Designing a minibinder against bacterial DNA primase

The surface this binder covers is a helical patch of bacterial DNA primase, where leucine, methionine and tyrosine side chains lie among charged ones. The binder is a 66-residue minibinder with two helices.

The target sequence, possibly a single domain, is: MQEREIVRILLHYGDQPASWENHGEIPIAPLLLSGLNDVSFDDPTCLSVITIYREYIARNELPEVRVFITHSDRNIADLAIDLLATKYSLSPNWNDEKRKIYVSHESERLEDLVYGAIYRLKKRKVEQQIFRIREELKTETDEANMEIMLANYQKLKDVSKLIADKLGTIVIK

The starting design is: SEYEREKRRQARILANLLEVYTDEFNDVAERAIDRGSVTPDQERKLREAHRRIDETFAALIRVLRS

Computed backbone of the complex, before any changes:
């Protein structure tokens, strides 16, 4: 879920300038992905999309949406089509004012959208590591190894709290 | 003494384990509270965490009394 949300934001907004303070004219795609340099992606299709974005950015380019929609790997094309379709999920029978309100709501708070997505993904990864350590501790019998694992657990809890605090300062209204 | 240092080290390990199992219990409990009910799987996880809390607490007291 969180990994697909990163890809969705890239496809919808990745070529737009990050117009909030201290970023100048940097596009959202390189800004978003720089916030995830230390994060591994578990979904292989999301990883493939991220890899393509990183390859283009390394050349000072940005991929057009067409790159993904017409991709020879059907998993990539289907994911991109599915995620782009959510932008137009409003019923054709809805009036233009409802469609305008829905579309403009997210686009007015792109800073919160981008940083919220980064921190929610990071929090998920930290929670997975915490879960793994809890499970391993249940069968660990070596006290020296337990001390190491417990120290790592506390560091991960501290990181999780910092991320939660950052998420609490992100207002989505 | 060396005995007292080792005793304190073991007690700290047990106190830290107690925190781990208590955190797990609270995480499951919070999800059940938010849901407004407990599933059989959640109840099983709560009972398991509670058992580990009890065992770890008893071990901690034994070490501190030794």
């Amino acid at each position: 879920m969180q990994e697909r949300e990163i890809v969705r934001i890239l496809l919808h907004y990745g070529d737009q300038p990050a117009s909030w303070e201290n970023h100048g004219e940097i596009p959202i795609a390189p800004l978003l992905l720089s916030g995830l340099n230390d994060v591994s992606f578990d979904d292989p299709t999301c990883l493939s999309v991220i890899t393509i974005y990183r390859e283009y950015i390394a050349r000072n380019e940005l991929p057009e949406v067409r790159v993904f929609i017409t991709h020879s790997d059907r998993n990539i094309a289907d994911l991109a089509i599915d995620l782009l379709a959510t932008k137009y999920s409003l019923s054709p029978n809805w009036n233009d004012e409802k469609r305008k309100i829905y579309v403009s709501h997210e686009s007015e708070r792109l800073e919160d959208l981008v940083y919220g997505a980064i921190y929610r993904l990071k929090k998920r990864k930290v929670e997975q590591q915490i879960f793994r350590i809890r499970e391993e501790l249940k069968t660990e019998t070596d006290e020296a190894n337990m001390e190491i694992m417990l120290a790592n657990y506390q560091k991960l809890k501290d990181v999780s709290k910092l991320i939660a605090d950052k998420l609490g300062t992100i207002v989505i209204k | 003494s060396e005995y007292e240092r080792e005793k304190r080290r073991q007690a700290r390990i047990l106190a830290n384990l107690l925190e781990v199992y208590t955190d797990e219990f609270n995480d499951v409990a919070e999800r059940a509270i938010d849901r407004g009910s407990v599933t059989p799987d959640q109840e099983r996880k709560l009972r398991e965490a509670h058992r580990r809390i009890d065992e770890t607490f008893a071990a901690l007291i034994r070490v501190l009394r030794s």

Nothing here is measured: the structures are predicted, and each outcome comes from comparing computed interfaces. Every variant is built on the best design so far, called the current lead. Substitutions are always in the binder, and any residue numbered above 66 belongs to the target.

What happens on changing Glu19 to Gln, in the first helix? The variant ranks worse. Glu19 forms a salt bridge with the target's Lys157, and with the neutral amide the complex is no longer predicted with confidence. The charge pair probably helps anchor the starting design.

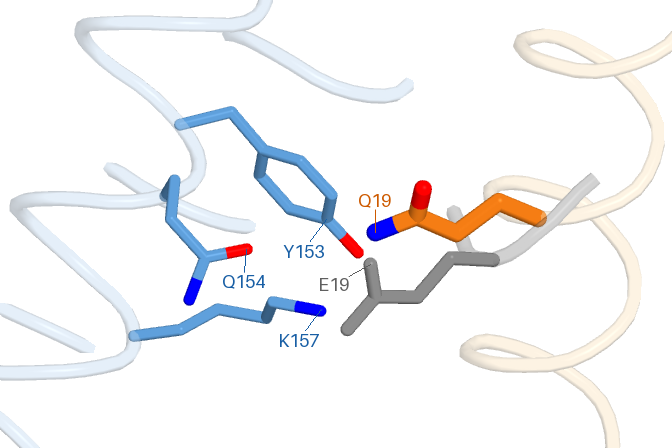
Glu19 to Gln near the target's Tyr153, Gln154 and Lys157, with the old side chain gray, the new one orange and target residues blue. These views use one predicted model apiece and draw its polar contacts as dashes; the description keeps to bonds found in a majority of the models.

How does Tyr21 to Glu fare? It brings a large predicted loss. The tyrosine only grazes Leu137 and Lys138, and the glutamate variant has no dependable placement. An acid might seem a natural partner for lysine, but the ring may offer nonpolar cover that a carboxylate cannot.

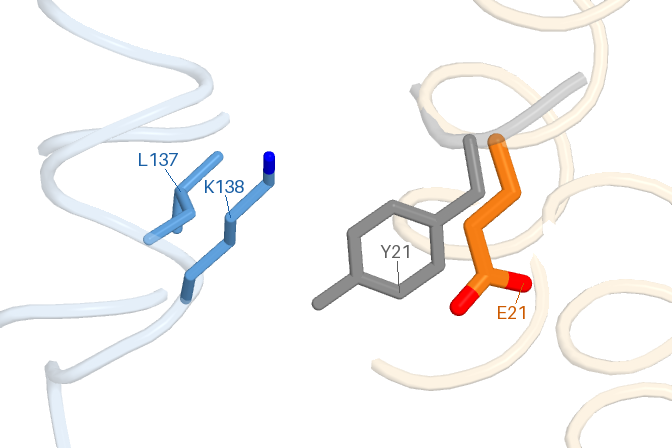
Tyr21 to Glu beside the target's Leu137 and Lys138.

What about Asn16 to Gly, which removes a side chain altogether? This scores above the starting design and becomes the current lead. Asn16 rests against Leu150, whereas glycine hardly reaches it, and the binder's Ile13 gains contact with Glu143 and Met146. Glycine usually destabilizes a helix, but here the space it frees may let the binder settle more snugly.

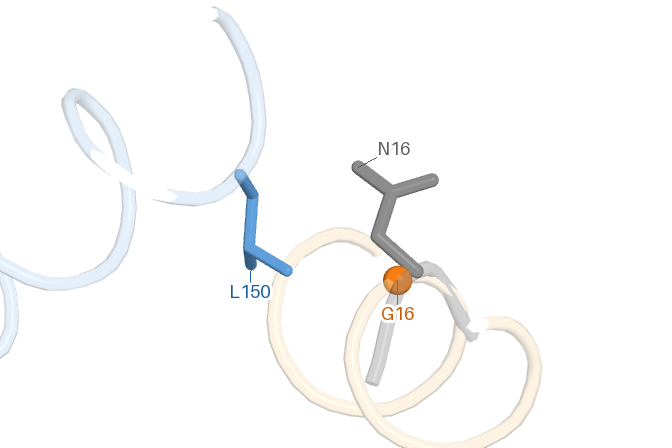
Asn16 to Gly next to the target's Leu150.

What follows from pairing Arg9 to Gln with Ile13 to Glu? The variant ranks worse. In the current lead, Arg9 makes salt bridges with Glu143 and Glu147, while Ile13 lies against both and against Met146. The variant moves to a different site: Gln9 brushes the target's Asp15, and Glu13 meets the target's Val65 and Leu84, pairing with Lys87 and hydrogen bonding to Tyr88. Losing a positive charge and adding a negative one plausibly spoils the fit to the original acidic patch.

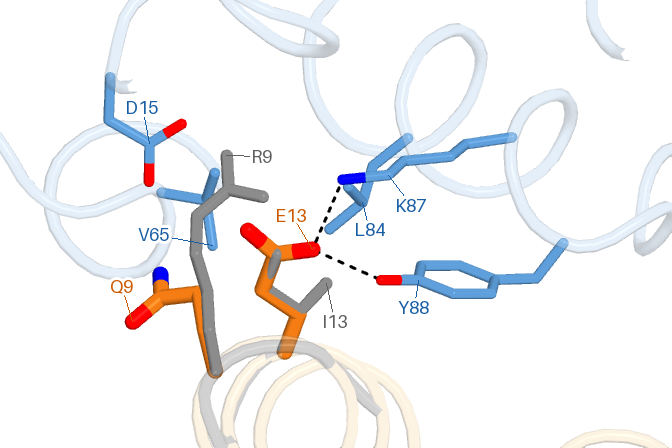
Ile13 to Glu and Arg9 to Gln near the target's Asp15, Val65, Leu84, Lys87 and Tyr88, with the old binder laid onto the new pose.

What does Asp23 to Glu do? It scores far below the current lead. Asp23 hydrogen bonds to Tyr153 and forms a salt bridge with Lys157, and with glutamate the docking becomes uncertain. Since the charge is unchanged, the extra carbon probably carries the carboxylate out of position.

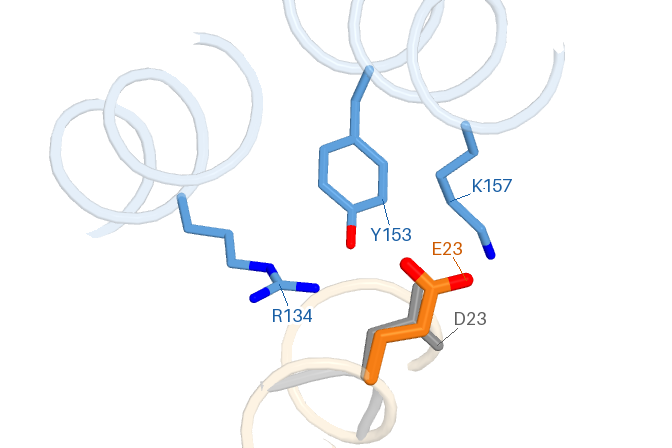
Asp23 to Glu by the target's Arg134, Tyr153 and Lys157, overlaid on the earlier pose.

How do Arg9 to Phe, Ile13 to Met, Glu19 to Trp and Glu24 to Arg perform together? The predicted loss is large, and no reliable complex emerges. The original residues supply salt bridges from Arg9 to Glu143 and Glu147, from Glu19 to Lys157 and from Glu24 to Lys138, plus Ile13's contact with Met146. Arg24 would also face the positive Arg134 and Lys138, though no single substitution can be blamed.

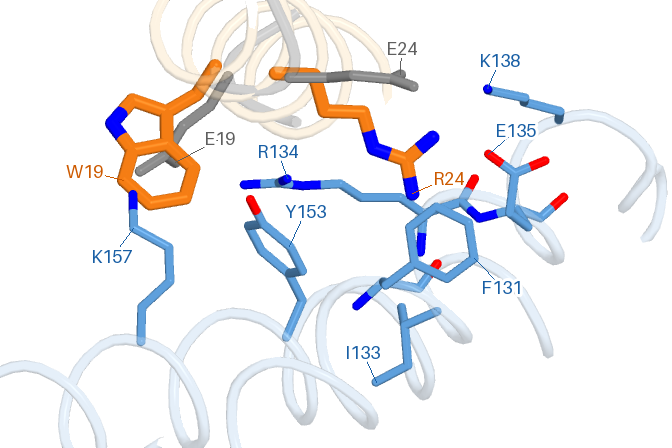
Glu24 to Arg and Glu19 to Trp near the target's Arg134, Lys138 and Lys157, overlaid on the earlier pose.

Where does Leu17 to Gln leave the design? It ranks better and is carried forward as the current lead. Leucine sits against Leu137, while glutamine lies along Lys138 and hydrogen bonds to its backbone. That bond may more than repay the lost hydrophobic contact.

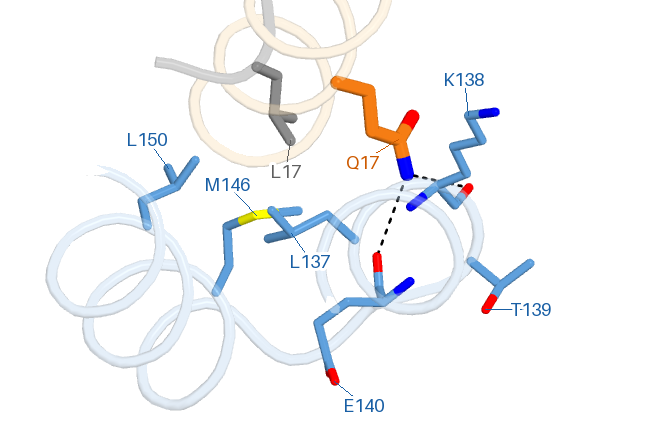
Leu17 to Gln near the target's Leu137, Lys138, Met146 and Leu150.

And Gln42 to Glu, in the second helix? The ranking is essentially unchanged, so Gln42 stays. Neither side chain keeps a consistent contact with the target, which likely explains why the added charge matters little.

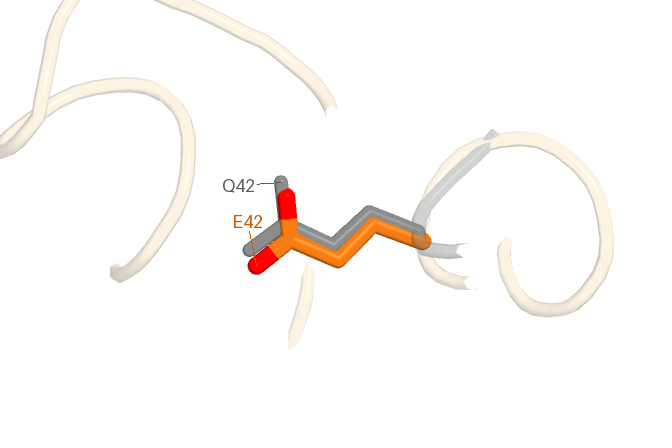
Gln42 to Glu, with the old binder laid onto the new pose and no target residue close enough to draw.

What comes of Arg9 to Lys? It scores level with the current lead and is not adopted. In this lead Arg9 leans on Glu143. Lysine keeps that contact and adds a salt bridge with Glu147, while the binder's Gln17 reaches Met146. Either positive side chain seems to suit this acidic patch.

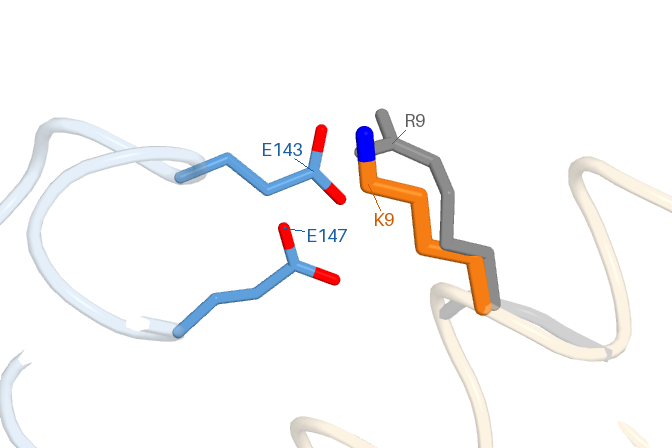
Arg9 to Lys beside the target's Glu143 and Glu147, with the old binder laid onto the new pose.

How does the design respond to Asp23 to Tyr? It ranks far worse, with no trustworthy arrangement on the target. A bulky, neutral ring cannot reproduce aspartate's salt bridge with Lys157, and it may crowd Tyr153, aspartate's hydrogen-bond partner.

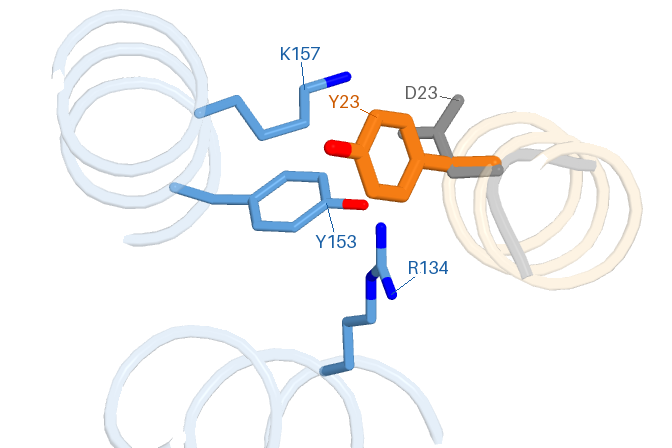
Asp23 to Tyr by the target's Arg134, Tyr153 and Lys157, overlaid on the earlier pose.

What of Asp23 to Ala? This is a large predicted loss, and the binder's position is again uncertain. Alanine is too small to crowd anything, but it can bond with neither Tyr153 nor Lys157. Taken with glutamate and tyrosine, it suggests that this site needs both aspartate's charge and its short reach.

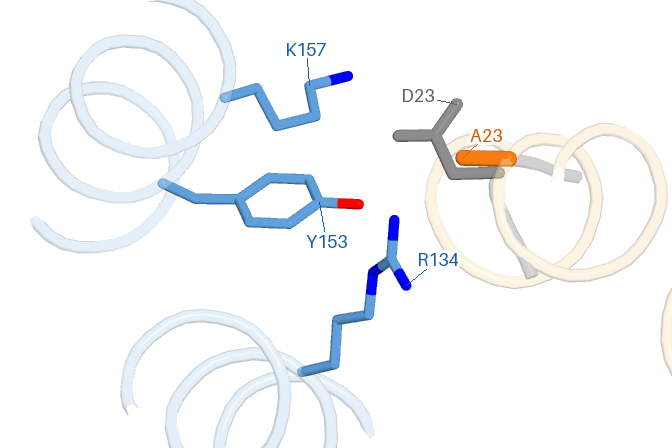
Asp23 to Ala by the target's Arg134, Tyr153 and Lys157, overlaid on the earlier pose.

What is the effect of Ile13 to Arg? The variant scores far below the current lead and cannot be placed confidently. Ile13 nestles among Thr141, Glu143 and Met146. Arginine could in principle pair with the glutamate, but a long, charged chain probably fits this close contact poorly.

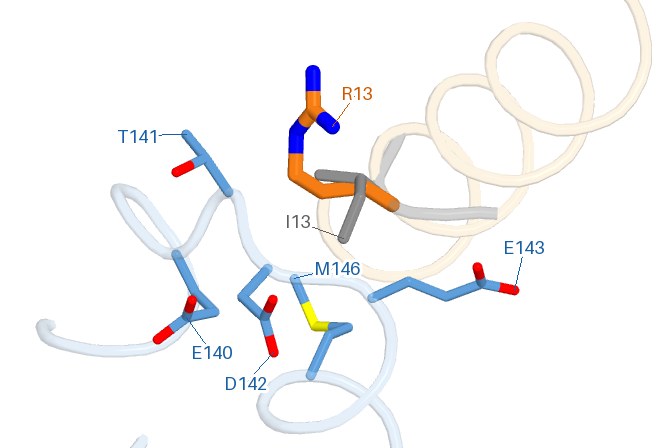
Ile13 to Arg near the target's Thr141, Glu143 and Met146, overlaid on the earlier pose.

How does Ile13 to Phe compare? It ranks far worse than the current lead, with no convincing complex. Phenylalanine is hydrophobic like isoleucine, so the likelier problem is shape: the space by Thr141, Glu143 and Met146 seems to prefer a compact, branched side chain.

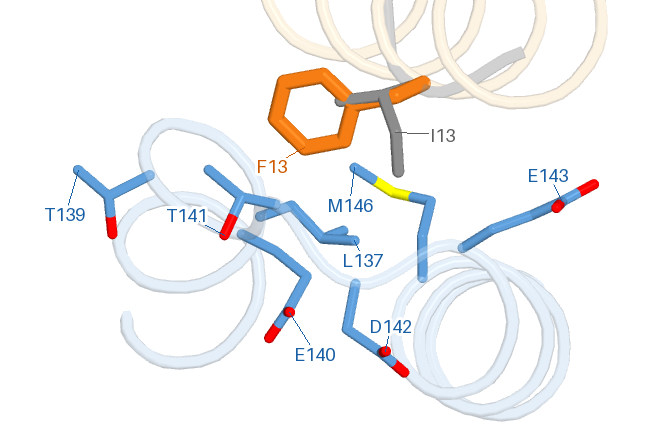
Ile13 to Phe near the target's Thr141, Glu143 and Met146, overlaid on the earlier pose.

What happens when Gln17 to Arg accompanies Asp27 to Arg? A large predicted loss follows, and the docking is unresolved. Gln17 bonds to the backbone of Lys138, and Asp27 forms a salt bridge with Arg134. Both arginines would approach positive residues, so repulsion is plausible, although their effects cannot be separated.

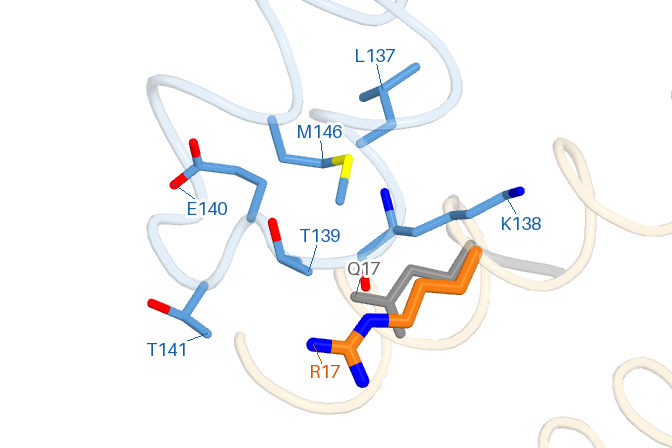
Gln17 to Arg near the target's Leu137, Lys138 and Met146, overlaid on the earlier pose.

What results from Tyr21 to Asp? It scores far below the current lead. The tyrosine now rests against Lys138, and aspartate leaves the binder without a well-defined position. As with glutamate here, an acid appears to be a poor replacement for a ring lying along the lysine's carbon chain.

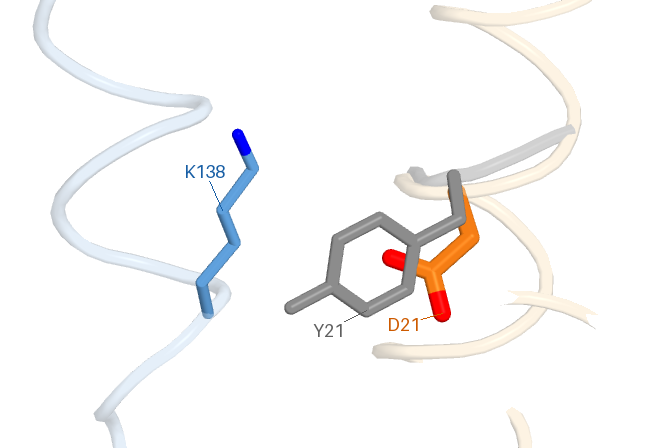
Tyr21 to Asp beside the target's Lys138, overlaid on the earlier pose.

How does Gln17 to Ile turn out? It ranks worse. Isoleucine gives up the backbone hydrogen bond and contact with Lys138, touching Leu150 instead, while the binder's Glu19 gains a hydrogen bond to Gln154. The new contacts apparently do not make up for the old.

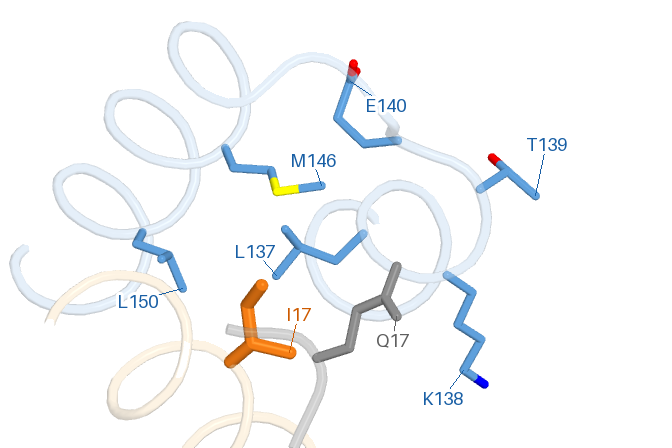
Gln17 to Ile near the target's Leu137, Lys138 and Leu150.

What about combining Gln17 to Leu, Glu19 to Gln, Tyr21 to Phe and Glu48 to Asp? The result is a predicted gain, and all four enter the current lead. Leu17 trades the bond to Lys138's backbone for contact with Leu137, and Gln19 gives up the salt bridge with Lys157. Phe21 keeps a ring against Lys138, which Asp48 just reaches from the second helix, where Glu48 had no lasting contact. These contacts do not explain the gain, and no one substitution can claim it. Leu17 and Gln19 each lost an earlier comparison, so their value seems to depend on the surrounding sequence.

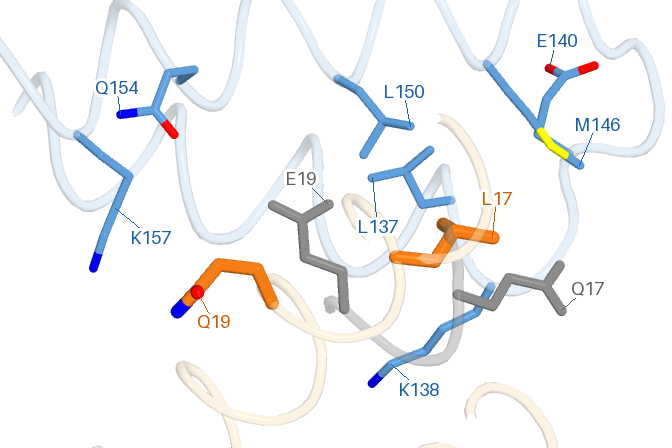
Gln17 to Leu and Glu19 to Gln near the target's Leu137, Lys138, Gln154 and Lys157.

How do Glu6 to Leu, Gly16 to Ala, Phe21 to Leu and Asp23 to Asn fare as a group? They rank far worse, yielding no reliable complex. Removing Glu6 should ease repulsion from Glu143, but the variant also adds bulk near Leu150, takes the ring from Lys138 and neutralizes Lys157's partner. Earlier results make the loss of Asp23 a suspect, without isolating it.

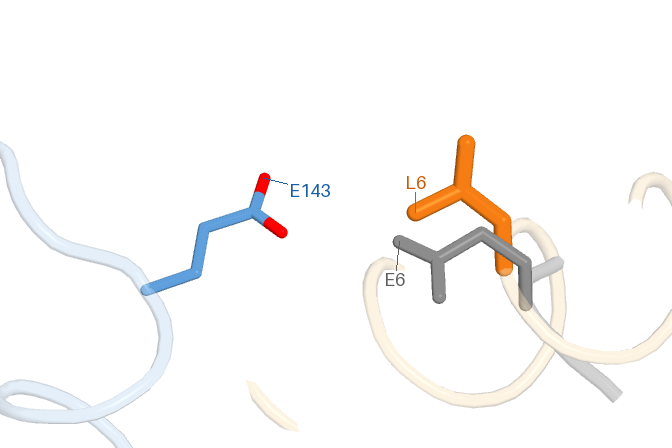
Glu6 to Leu beside the target's Glu143, overlaid on the earlier pose.

What do Leu14 to His and Ala15 to Ser do together? The variant scores above the current lead and replaces it. Neither position, in the first helix, makes sustained contact with the target before or after, but the binder's Gln19 gains a hydrogen bond to Gln154. The effect is presumably indirect, perhaps a small shift in how the helix sits.

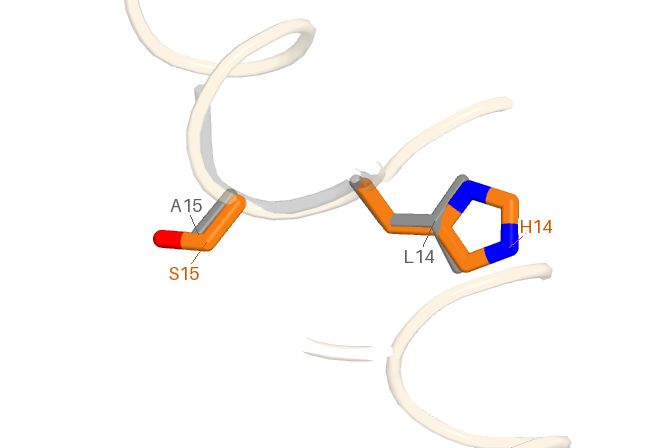
Leu14 to His and Ala15 to Ser, with no target residue close enough to draw.

That variant is the best overall. It ranks far better than the start and has a confidently predicted interface, carrying His14, Ser15, Gly16, Gln19, Phe21 and Asp48 as its changes.

Its sequence is: SEYEREKRRQARIHSGLLQVFTDEFNDVAERAIDRGSVTPDQERKLRDAHRRIDETFAALIRVLRS

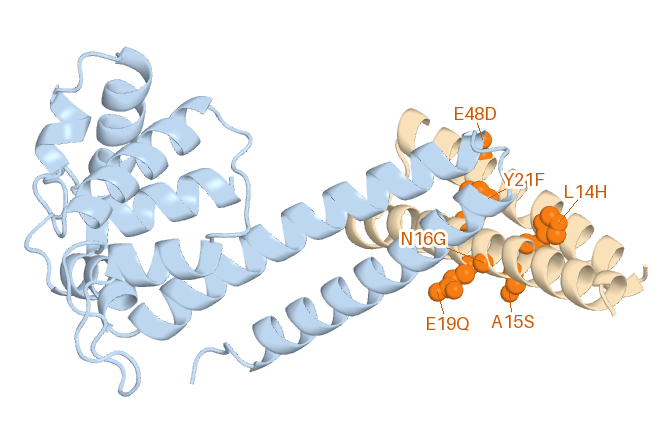
The final complex, with the target pale blue, the binder pale orange and side chains that differ from the start as orange spheres.

The predictions favor a binder whose first helix carries the interface and matches the target's charges. At one end, arginine or lysine at position 9 faces Glu143 and Glu147. At the other, Asp23 engages Tyr153 and Lys157, with Glu24 and Asp27 pairing with Lys138 and Arg134. Between them, the modelled interface prefers compact Ile13 against Met146, glycine at 16 by Leu150 and an aromatic ring at 21 along Lys138. Val20, never varied, lies against Arg134, Leu137 and Tyr153. Depending on context, position 17 takes leucine or glutamine, and position 19 takes glutamate for Lys157 or glutamine for Gln154.

The predictions argue against replacing Asp23, even with glutamate, against large side chains at 13 and against acids at 21. Positive charges facing Arg134 and Lys138 also look unfavorable, though they were tried only in combinations.